The target is a muconolactone isomerase domain-containing protein from a Planctomycetota bacterium.

Target sequence: MLFLLEVEVEHPPSGSMVKFLERVVQEWDAFQRLQDRGKILAGGKLSGRRGAAAILQVRGPEDADLLVASLPLFPHFTRISLTPLVDAEEARGNARRLLAVARRMQPDAPSESPSSQERG

Starting nanobody, numbered sequentially along the chain: QVQLVESGGGVVQAGGSLRLSCAASGSISSGSFMAWYRQAPGNVRRLVAAINSGGTETNYEDSVRGRFTISRDNAENTVSLQMNSLKPEDTAIYYCNVFARRGTWLSPEGSWGQGTQVTVSS

Structure prediction before any mutation:
């Protein structure tokens, strides 16, 4: 089951940059291990913002929750969003079915010019 | 907000056992998960174990797998951590918390408590 993970991270206090960067390195090490295990399919740091995004491959929503809870920076996330996704092939199939329905709902021919008998 | 109180810490010899307990006051959301974290001096707080609301799924840090067991009593709103075969590396302050999903958002339902100190002497 696919999820879009989005997180925002609190601003570290000044004067503790080394400890903060050590935590960030640990976070990216955990990210790499999760990628190696197939739990993260893609992701990275948000450019110009304090946060990250990733595509998770997990068994379900509780598995996603527990995965996020295991991340080194979890206690410092100010915002955590986990959005389930329909995979692209399924979405494409759904769109094709909707297109077919829409085509059947099209008029096959334009309605005839209004005739005097329709003016009631 | 849910109030959390950790207990059961202490000083123990390597190879020994301890059982930690965490009591949560108030109502806990359906579908919540509960977790134990630990923080050693100079390190970040890290997950030790987590358990879903039904008690059917668990997650453990690799270094504690097979030695620690997380369990949950929903009637008493408690989560416990049985710690066996303790090592000096397990020395830390242990904290519990409760987290719930609301729509796409995952957030804590409780504040971090004071923790309970576990010290394992060699």

All structures here are computed, and every verdict on binding is a prediction drawn from a modeled interface, not a measurement.

## Mutant 1: positions 53 and 101

The nanobody replacements p.Ser53Thr and p.Arg101Val come out far behind in the prediction. In the parent sequence, Ser53 in CDR2 only grazes the target's Glu62. Arg101 in CDR3 does much more: it forms a salt bridge with target Asp65 and hydrogen bonds to the backbone of Pro61 and Leu82. Valine's short, nonpolar side chain can do neither, which probably explains why the mutant finds no reliable placement.

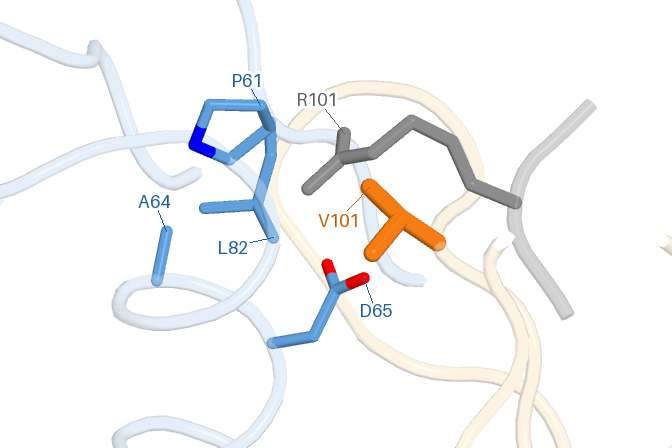
p.Arg101Val overlaid on the parent's pose near Pro61, Asp65 and Leu82, with the old side chain gray, the new one orange and target residues blue. Each close-up shows one of several predicted models, with close polar atoms joined by dashes; a bond that most other predictions lack is treated as absent in the text.

## Mutant 2: positions 99 and 101

With p.Phe99Leu and p.Arg101Gln, the design ranks far lower, and its binding mode is uncertain. The nanobody's Phe99, in CDR3, normally rests against target Phe74, and leucine offers less surface for that contact. Glutamine can donate hydrogen bonds but lacks arginine's reach and charge. Either loss could matter.

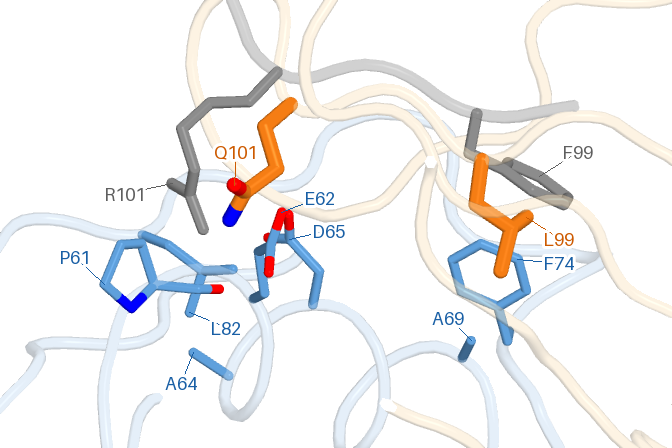
p.Arg101Gln and p.Phe99Leu overlaid on the parent's pose, near target Asp65, Phe74 and Leu82.

## Mutant 3: positions 33 and 106

The pair p.Phe33Ile and p.Leu106Asp is computed to be highly unfavorable, leaving no dependable complex. Phe33 in CDR1 covers Asp65, Leu66 and Ala69 on a target helix. Leu106 in CDR3 lies against target Asp65 and Ile80, with a backbone hydrogen bond to the latter. Aspartate there would put a negative charge beside Asp65, a plausible clash on top of losing the ring at 33.

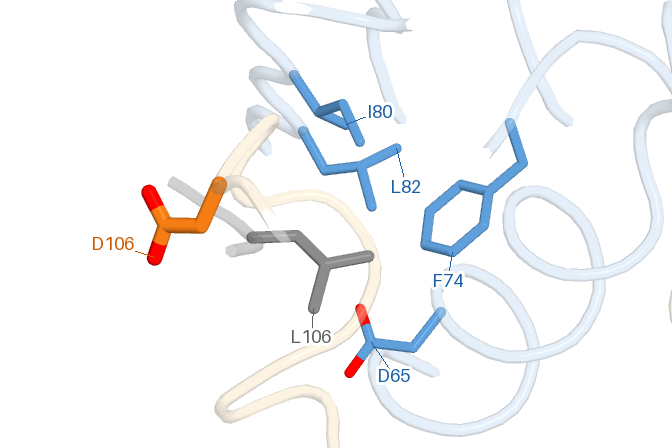
p.Leu106Asp overlaid on the parent's pose, near target Asp65, Ile80 and Leu82.

## Mutant 4: positions 57, 105 and 106

Combining p.Glu57Asp, p.Trp105Ile and p.Leu106Phe puts the design far behind in the prediction. In the parent, CDR2's Glu57 pairs with target Arg59 while sitting near the like-charged Asp63, and CDR3's Trp105 lies along the target strand from Arg79 to Ser81. Both side chains shrink while the one at 106 grows. With no trustworthy model of the complex, the cause stays open.

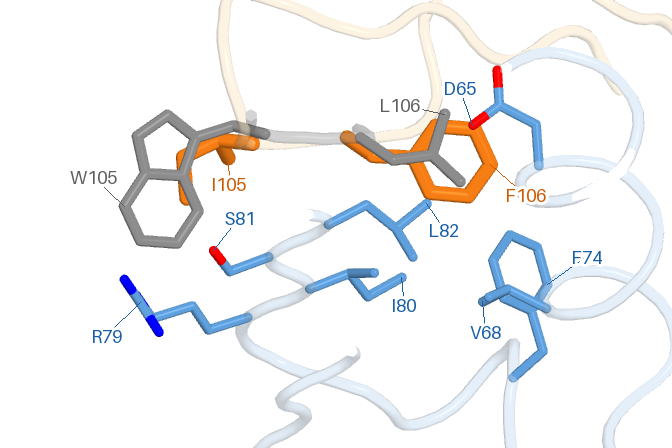
p.Leu106Phe and p.Trp105Ile near target Asp65, Val68 and the strand from Arg79 to Leu82.

## Mutant 5: positions 101, 105 and 106

The replacements p.Arg101Ile, p.Trp105Tyr and p.Leu106Ile rank much lower than the parent sequence. The tyrosine and the isoleucine at 106 look conservative, although isoleucine branches closer to the backbone than leucine. Isoleucine at 101 gives up the charge that pairs with target Asp65, making it the likeliest reason the model cannot settle on a pose.

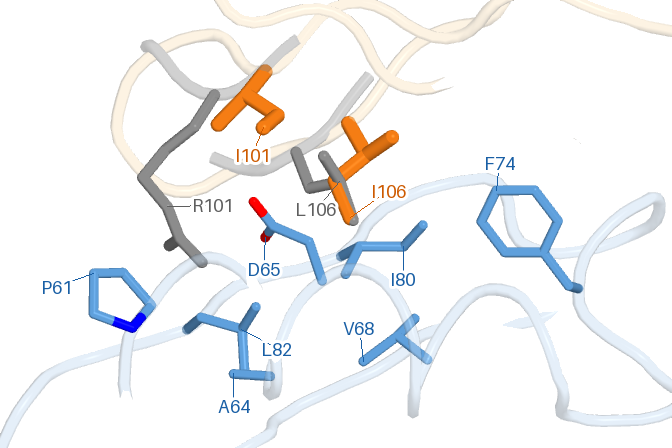
p.Leu106Ile and p.Arg101Ile near target Pro61, Asp65, Ile80 and Leu82.

## Mutant 6: positions 53, 101 and 105

Together, p.Ser53Asn, p.Arg101Ile and p.Trp105Asp are computed to be very unfavorable, and the docking is unresolved. The nanobody's Ser53 has little contact to lose. Aspartate at 105 might pair with target Arg79, but any such benefit apparently cannot offset the loss of Arg101's polar bonds and the tryptophan's broad surface.

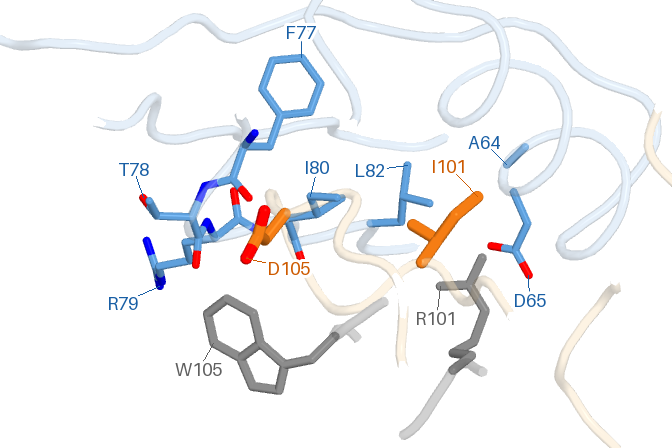
p.Arg101Ile and p.Trp105Asp overlaid on the parent's pose, near target Asp65, Arg79 and Leu82.

## Mutant 7: positions 57 and 105

The mutant carrying p.Glu57Arg and p.Trp105Arg comes out ahead in the prediction. Reversing the charge at 57 swaps its partners on the target: it now forms a salt bridge with Asp63 and has Arg59 as a like-charged neighbor. The new Arg105 leans against target Arg79 despite their shared charge, giving up the tryptophan's contacts with Ile80 and Ser81.

Elsewhere, framework Arg46 gains contact with target Arg23, and the nanobody's Arg101 loses its hydrogen bond to Leu82. These mixed changes do not clearly explain the gain. Both replacements enter the parent sequence.

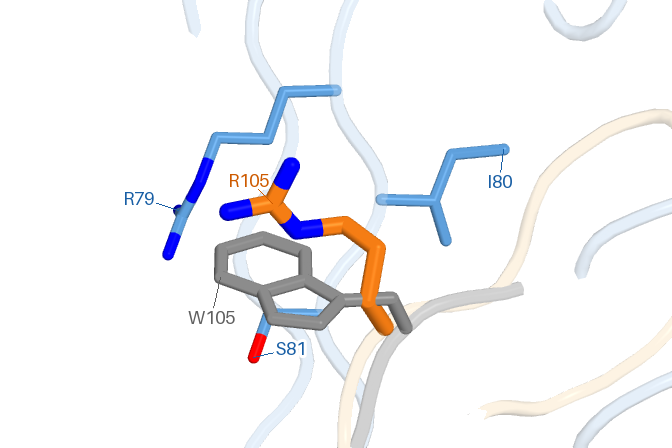
p.Trp105Arg beside target Arg79, Ile80 and Ser81.

## Mutant 8: positions 57 and 101

Introducing p.Arg57Pro and p.Arg101Thr makes the design rank far lower, without a credible bound arrangement. The nanobody loses the charges that pair with target Asp63 and Asp65, so this acidic helix is probably left poorly matched. Proline may also constrain CDR2.

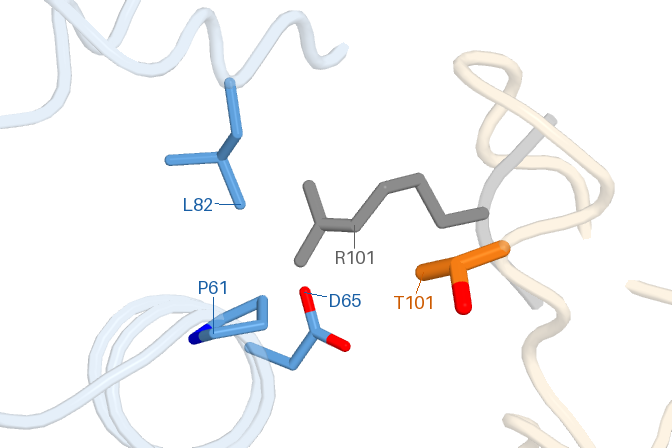
p.Arg101Thr overlaid on the parent's pose, near target Pro61, Asp65 and Leu82.

## Mutant 9: positions 52 and 99

Next come p.Asn52Gln and p.Phe99Lys, which fall far behind in the prediction. The parent's Asn52 in CDR2 hydrogen bonds to target Glu62, and glutamine keeps that chemistry on a longer arm. The harsher change is probably lysine, which brings a charge to where a ring meets target Phe74, but the pose is too uncertain to tell.

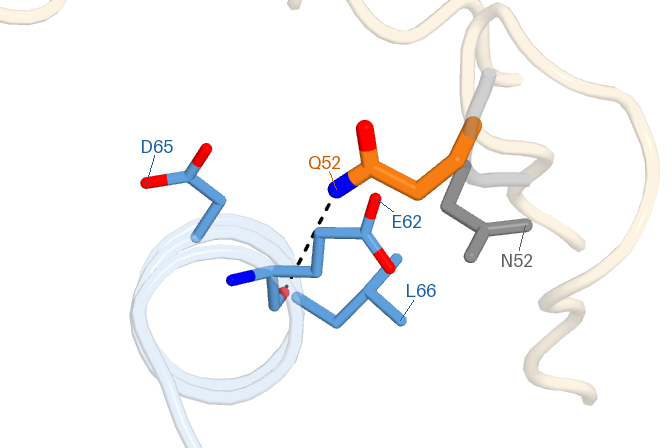
p.Asn52Gln near target Glu62, Asp65 and Leu66.

## Mutant 10: positions 33, 57 and 101

The set p.Phe33His, p.Arg57Asp and p.Arg101Ile is computed to be strongly unfavorable, with no convincing docking. All three act on the same target helix. Histidine offers a smaller, more polar ring to Leu66, aspartate would repel Asp63, and isoleucine cannot pair with Asp65.

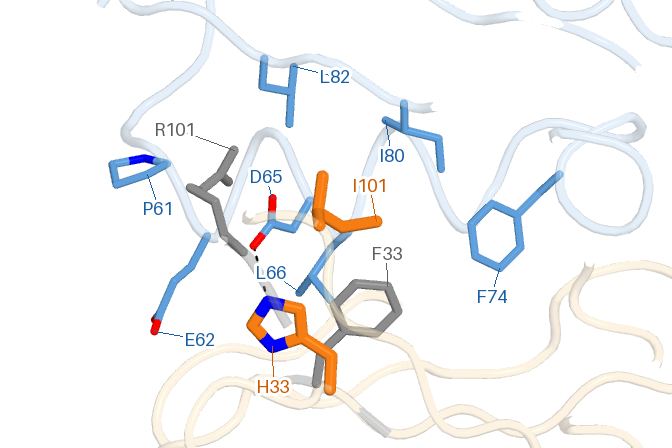
p.Arg101Ile and p.Phe33His near target Pro61, Glu62, Asp65 and Leu66.

## Mutant 11: positions 101, 105 and 106

With p.Arg101Lys, p.Arg105Ser and p.Leu106Ile, the nanobody ranks far below its parent and cannot be placed reliably. Lysine keeps the positive charge but lacks arginine's flat, branched tip, which may be needed to reach target Asp65 and the Pro61 backbone together. Since serine shortens the side chain facing target Arg79 and isoleucine reshapes the one facing Ile80, lysine is not tested alone.

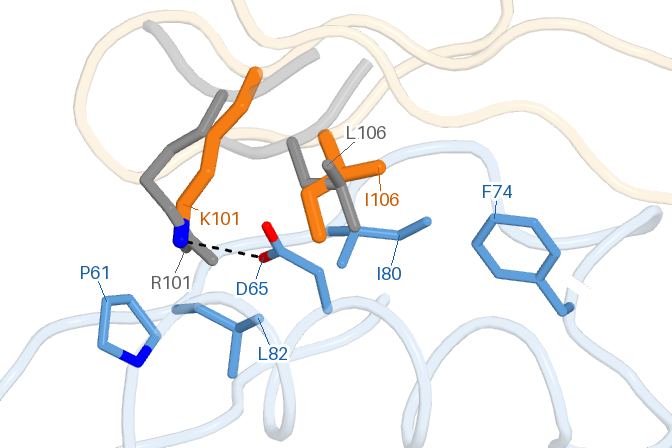
p.Leu106Ile and p.Arg101Lys near target Pro61, Asp65, Ile80 and Leu82.

## Mutant 12: positions 33 and 105

The replacements p.Phe33Trp and p.Arg105Glu are computed to be favorable. Tryptophan keeps the contact with target Leu66, extends to Glu62 and hydrogen bonds to Asp65, something phenylalanine's ring cannot do. Glutamate at 105 turns a like-charge encounter with target Arg79 into a salt bridge.

Other nanobody residues adjust: Phe99 takes over target Ala69, Val44 meets Gln26 and Asn59 meets Leu66, while Arg46 leaves Arg23 and Asn52 loses some contact with Glu62. Either replacement could contribute to the gain, and both are carried forward.

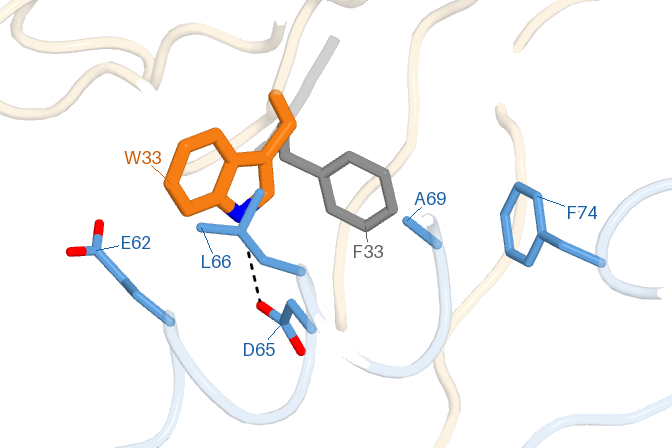
p.Phe33Trp near target Glu62, Asp65, Leu66 and Ala69.

## Mutant 13: positions 33 and 57

Pairing the reversion p.Trp33Phe with p.Arg57Pro leaves the design far behind in the prediction. Phenylalanine retains only target Leu66, losing Glu62 and the hydrogen bond to Asp65. Proline makes no lasting contact, so the salt bridge to target Asp63 disappears, and nearby Asn59 of the nanobody slips off Leu66. The hold on the helix appears to weaken at several points.

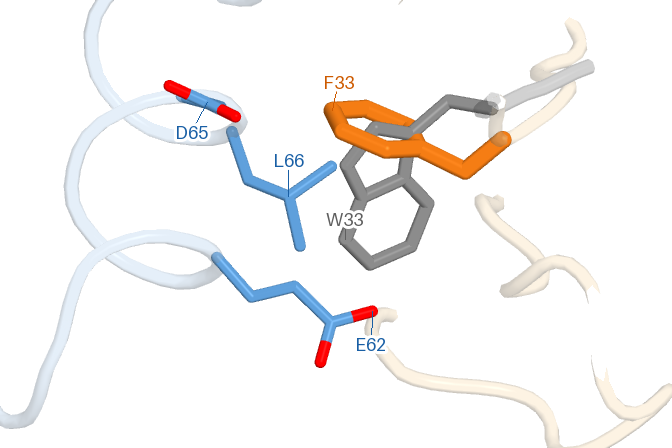
p.Trp33Phe near target Glu62, Asp65 and Leu66.

## Mutant 14: positions 52, 104 and 108

Together, p.Asn52Arg, p.Thr104Asn and p.Pro108Leu rank higher than the parent sequence. Arginine at 52 turns a hydrogen bond with target Glu62 into a salt bridge. In CDR3, Asn104 keeps the backbone hydrogen bond to target Leu82 and rests on that residue instead of Thr83. Leu108 reaches target Phe74, where proline had no stable contact.

Better charge pairing and extra hydrophobic contact are both plausible contributors, and all three replacements are kept. In this new parent, Arg57 pairs with both Glu62 and Asp63 of the target, Arg101 again bonds to the Leu82 backbone, and Trp33 no longer bonds to Asp65.

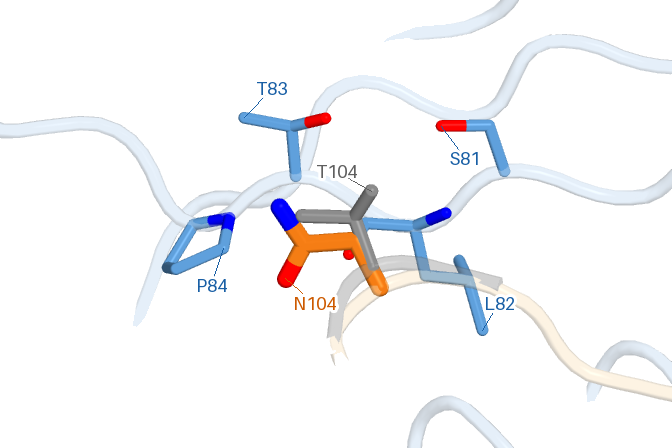
p.Thr104Asn beside the target segment from Ser81 to Pro84.

## Mutant 15: positions 33 and 99

The pair p.Trp33His and p.Phe99Gln comes out far behind in the prediction, with no well-defined complex. In the parent, Trp33 covers target Glu62 and Leu66, and Phe99 covers Ala69 and Phe74. Smaller, more polar side chains probably leave this largely hydrophobic surface poorly filled.

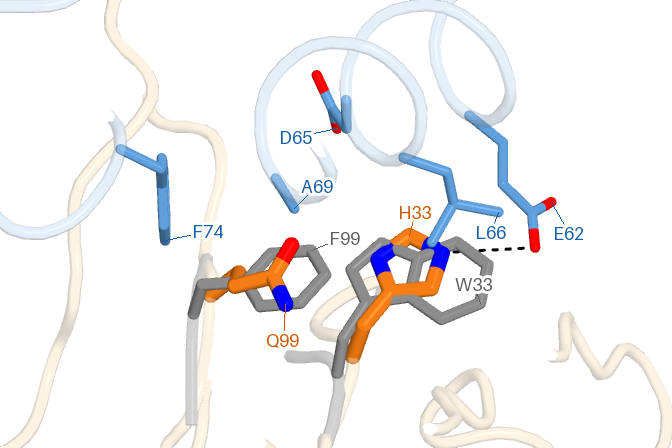
p.Trp33His and p.Phe99Gln near target Glu62, Leu66, Ala69 and Phe74.

## Mutant 16: positions 57, 101 and 104

The combination of p.Arg57Ile, p.Arg101Val and p.Asn104Ser is computed to be very unfavorable. Ile57 still touches target Glu62 but loses the salt bridges to it and Asp63. Val101 merely brushes target Asp65, and the bonds to Pro61 and Leu82 vanish. Ser104 keeps the backbone hydrogen bond to Leu82 but no longer nestles against it. The nanobody's Trp33 regains its bond to Asp65, evidently too little to compensate.

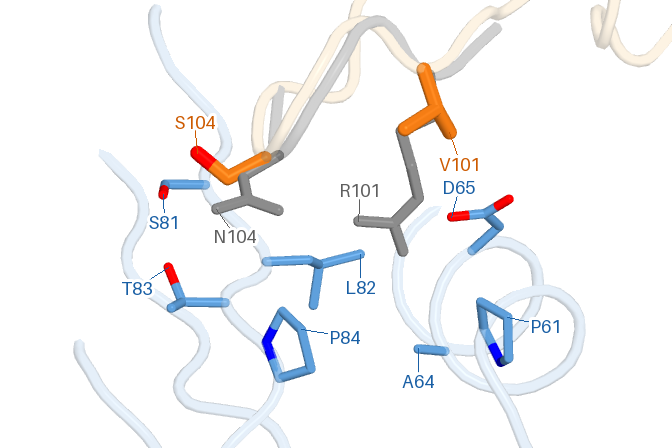
p.Asn104Ser and p.Arg101Val near target Pro61, Asp65, Leu82 and Thr83.

## Mutant 17: positions 52 and 106

With p.Arg52Ser and p.Leu106Val, the design ranks much lower. Serine loses touch with target Glu62, removing a salt bridge. The parent's Leu106 fits among target Asp65, Val68, Ile80 and Leu82, whereas the shorter valine keeps the backbone bond to Ile80 but misses Val68 and Leu82. The nanobody's Arg101 also loses some contact with Leu82, though Phe99 gains Asp65. Both shortened side chains probably play a part.

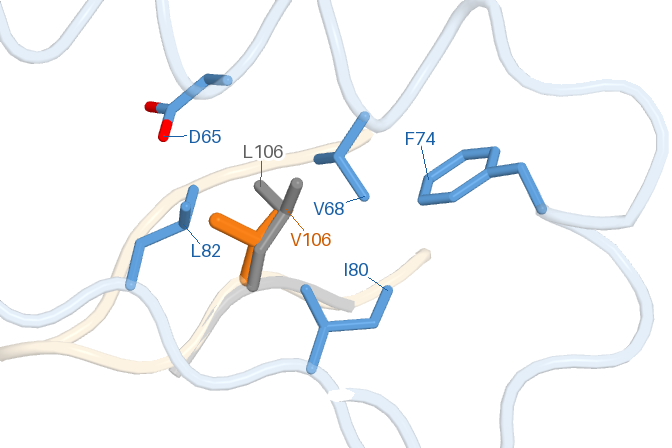
p.Leu106Val among target Asp65, Val68, Ile80 and Leu82.

## Mutant 18: positions 33 and 106

The replacements p.Trp33Met and p.Leu106Tyr land far behind in the prediction, and the pose is in doubt. Methionine trades a broad ring over target Glu62 and Leu66 for a flexible chain. Tyrosine may be too bulky for the space leucine occupies between the target's helix and strand.

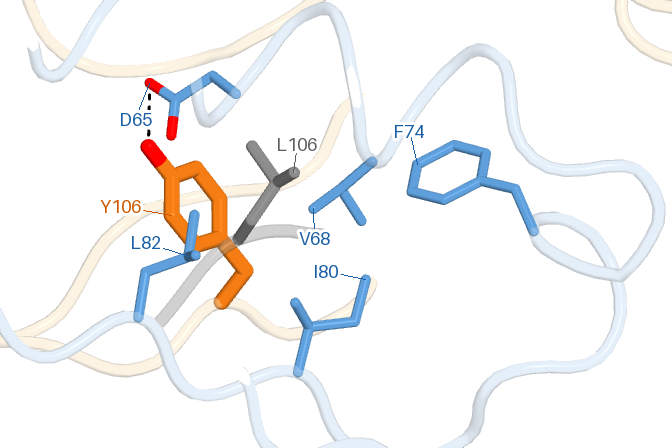
p.Leu106Tyr near target Asp65, Val68, Ile80 and Leu82.

## What this target wants

The best design is mutant 14, which ranks far higher than the start and has a confidently predicted interface. Relative to the start, it carries p.Phe33Trp, p.Asn52Arg, p.Glu57Arg, p.Thr104Asn, p.Trp105Glu and p.Pro108Leu.

Final sequence: QVQLVESGGGVVQAGGSLRLSCAASGSISSGSWMAWYRQAPGNVRRLVAAIRSGGTRTNYEDSVRGRFTISRDNAENTVSLQMNSLKPEDTAIYYCNVFARRGNELSLEGSWGQGTQVTVSS

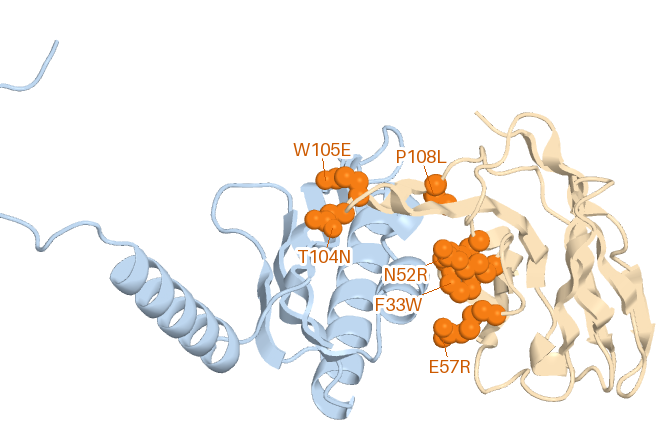
The final complex, with the target pale blue, the nanobody pale orange and side chains that differ from the start as orange spheres.

The predictions favor long, positive side chains facing the target's acidic helix: arginines at nanobody positions 52, 57 and 101, meeting Glu62, Asp63 and Asp65. Every mutant that replaces Arg101 ranks far lower, even with lysine.

They also favor large hydrophobic side chains nearby, with Trp33 over target Leu66, and Phe99 and Leu108 against Phe74. The framework adds to this surface, with Tyr37 at target Ala69 and Phe74, Leu47 at Ser70 and Trp112 at Pro75.

Along the target's strand, the favored designs keep backbone hydrogen bonds from nanobody positions 104 and 106 to Leu82 and Ile80. Leucine appears to suit 106, since mutants with smaller, larger, differently branched or acidic residues there all fall behind. Position 105 looks more tolerant, and its glutamate is not among the final model's contacts.

Because replacements always come in groups, these preferences are inferences. The predictions argue against removing the arginines, reshaping Leu106, or putting smaller or more polar side chains at 33 and 99.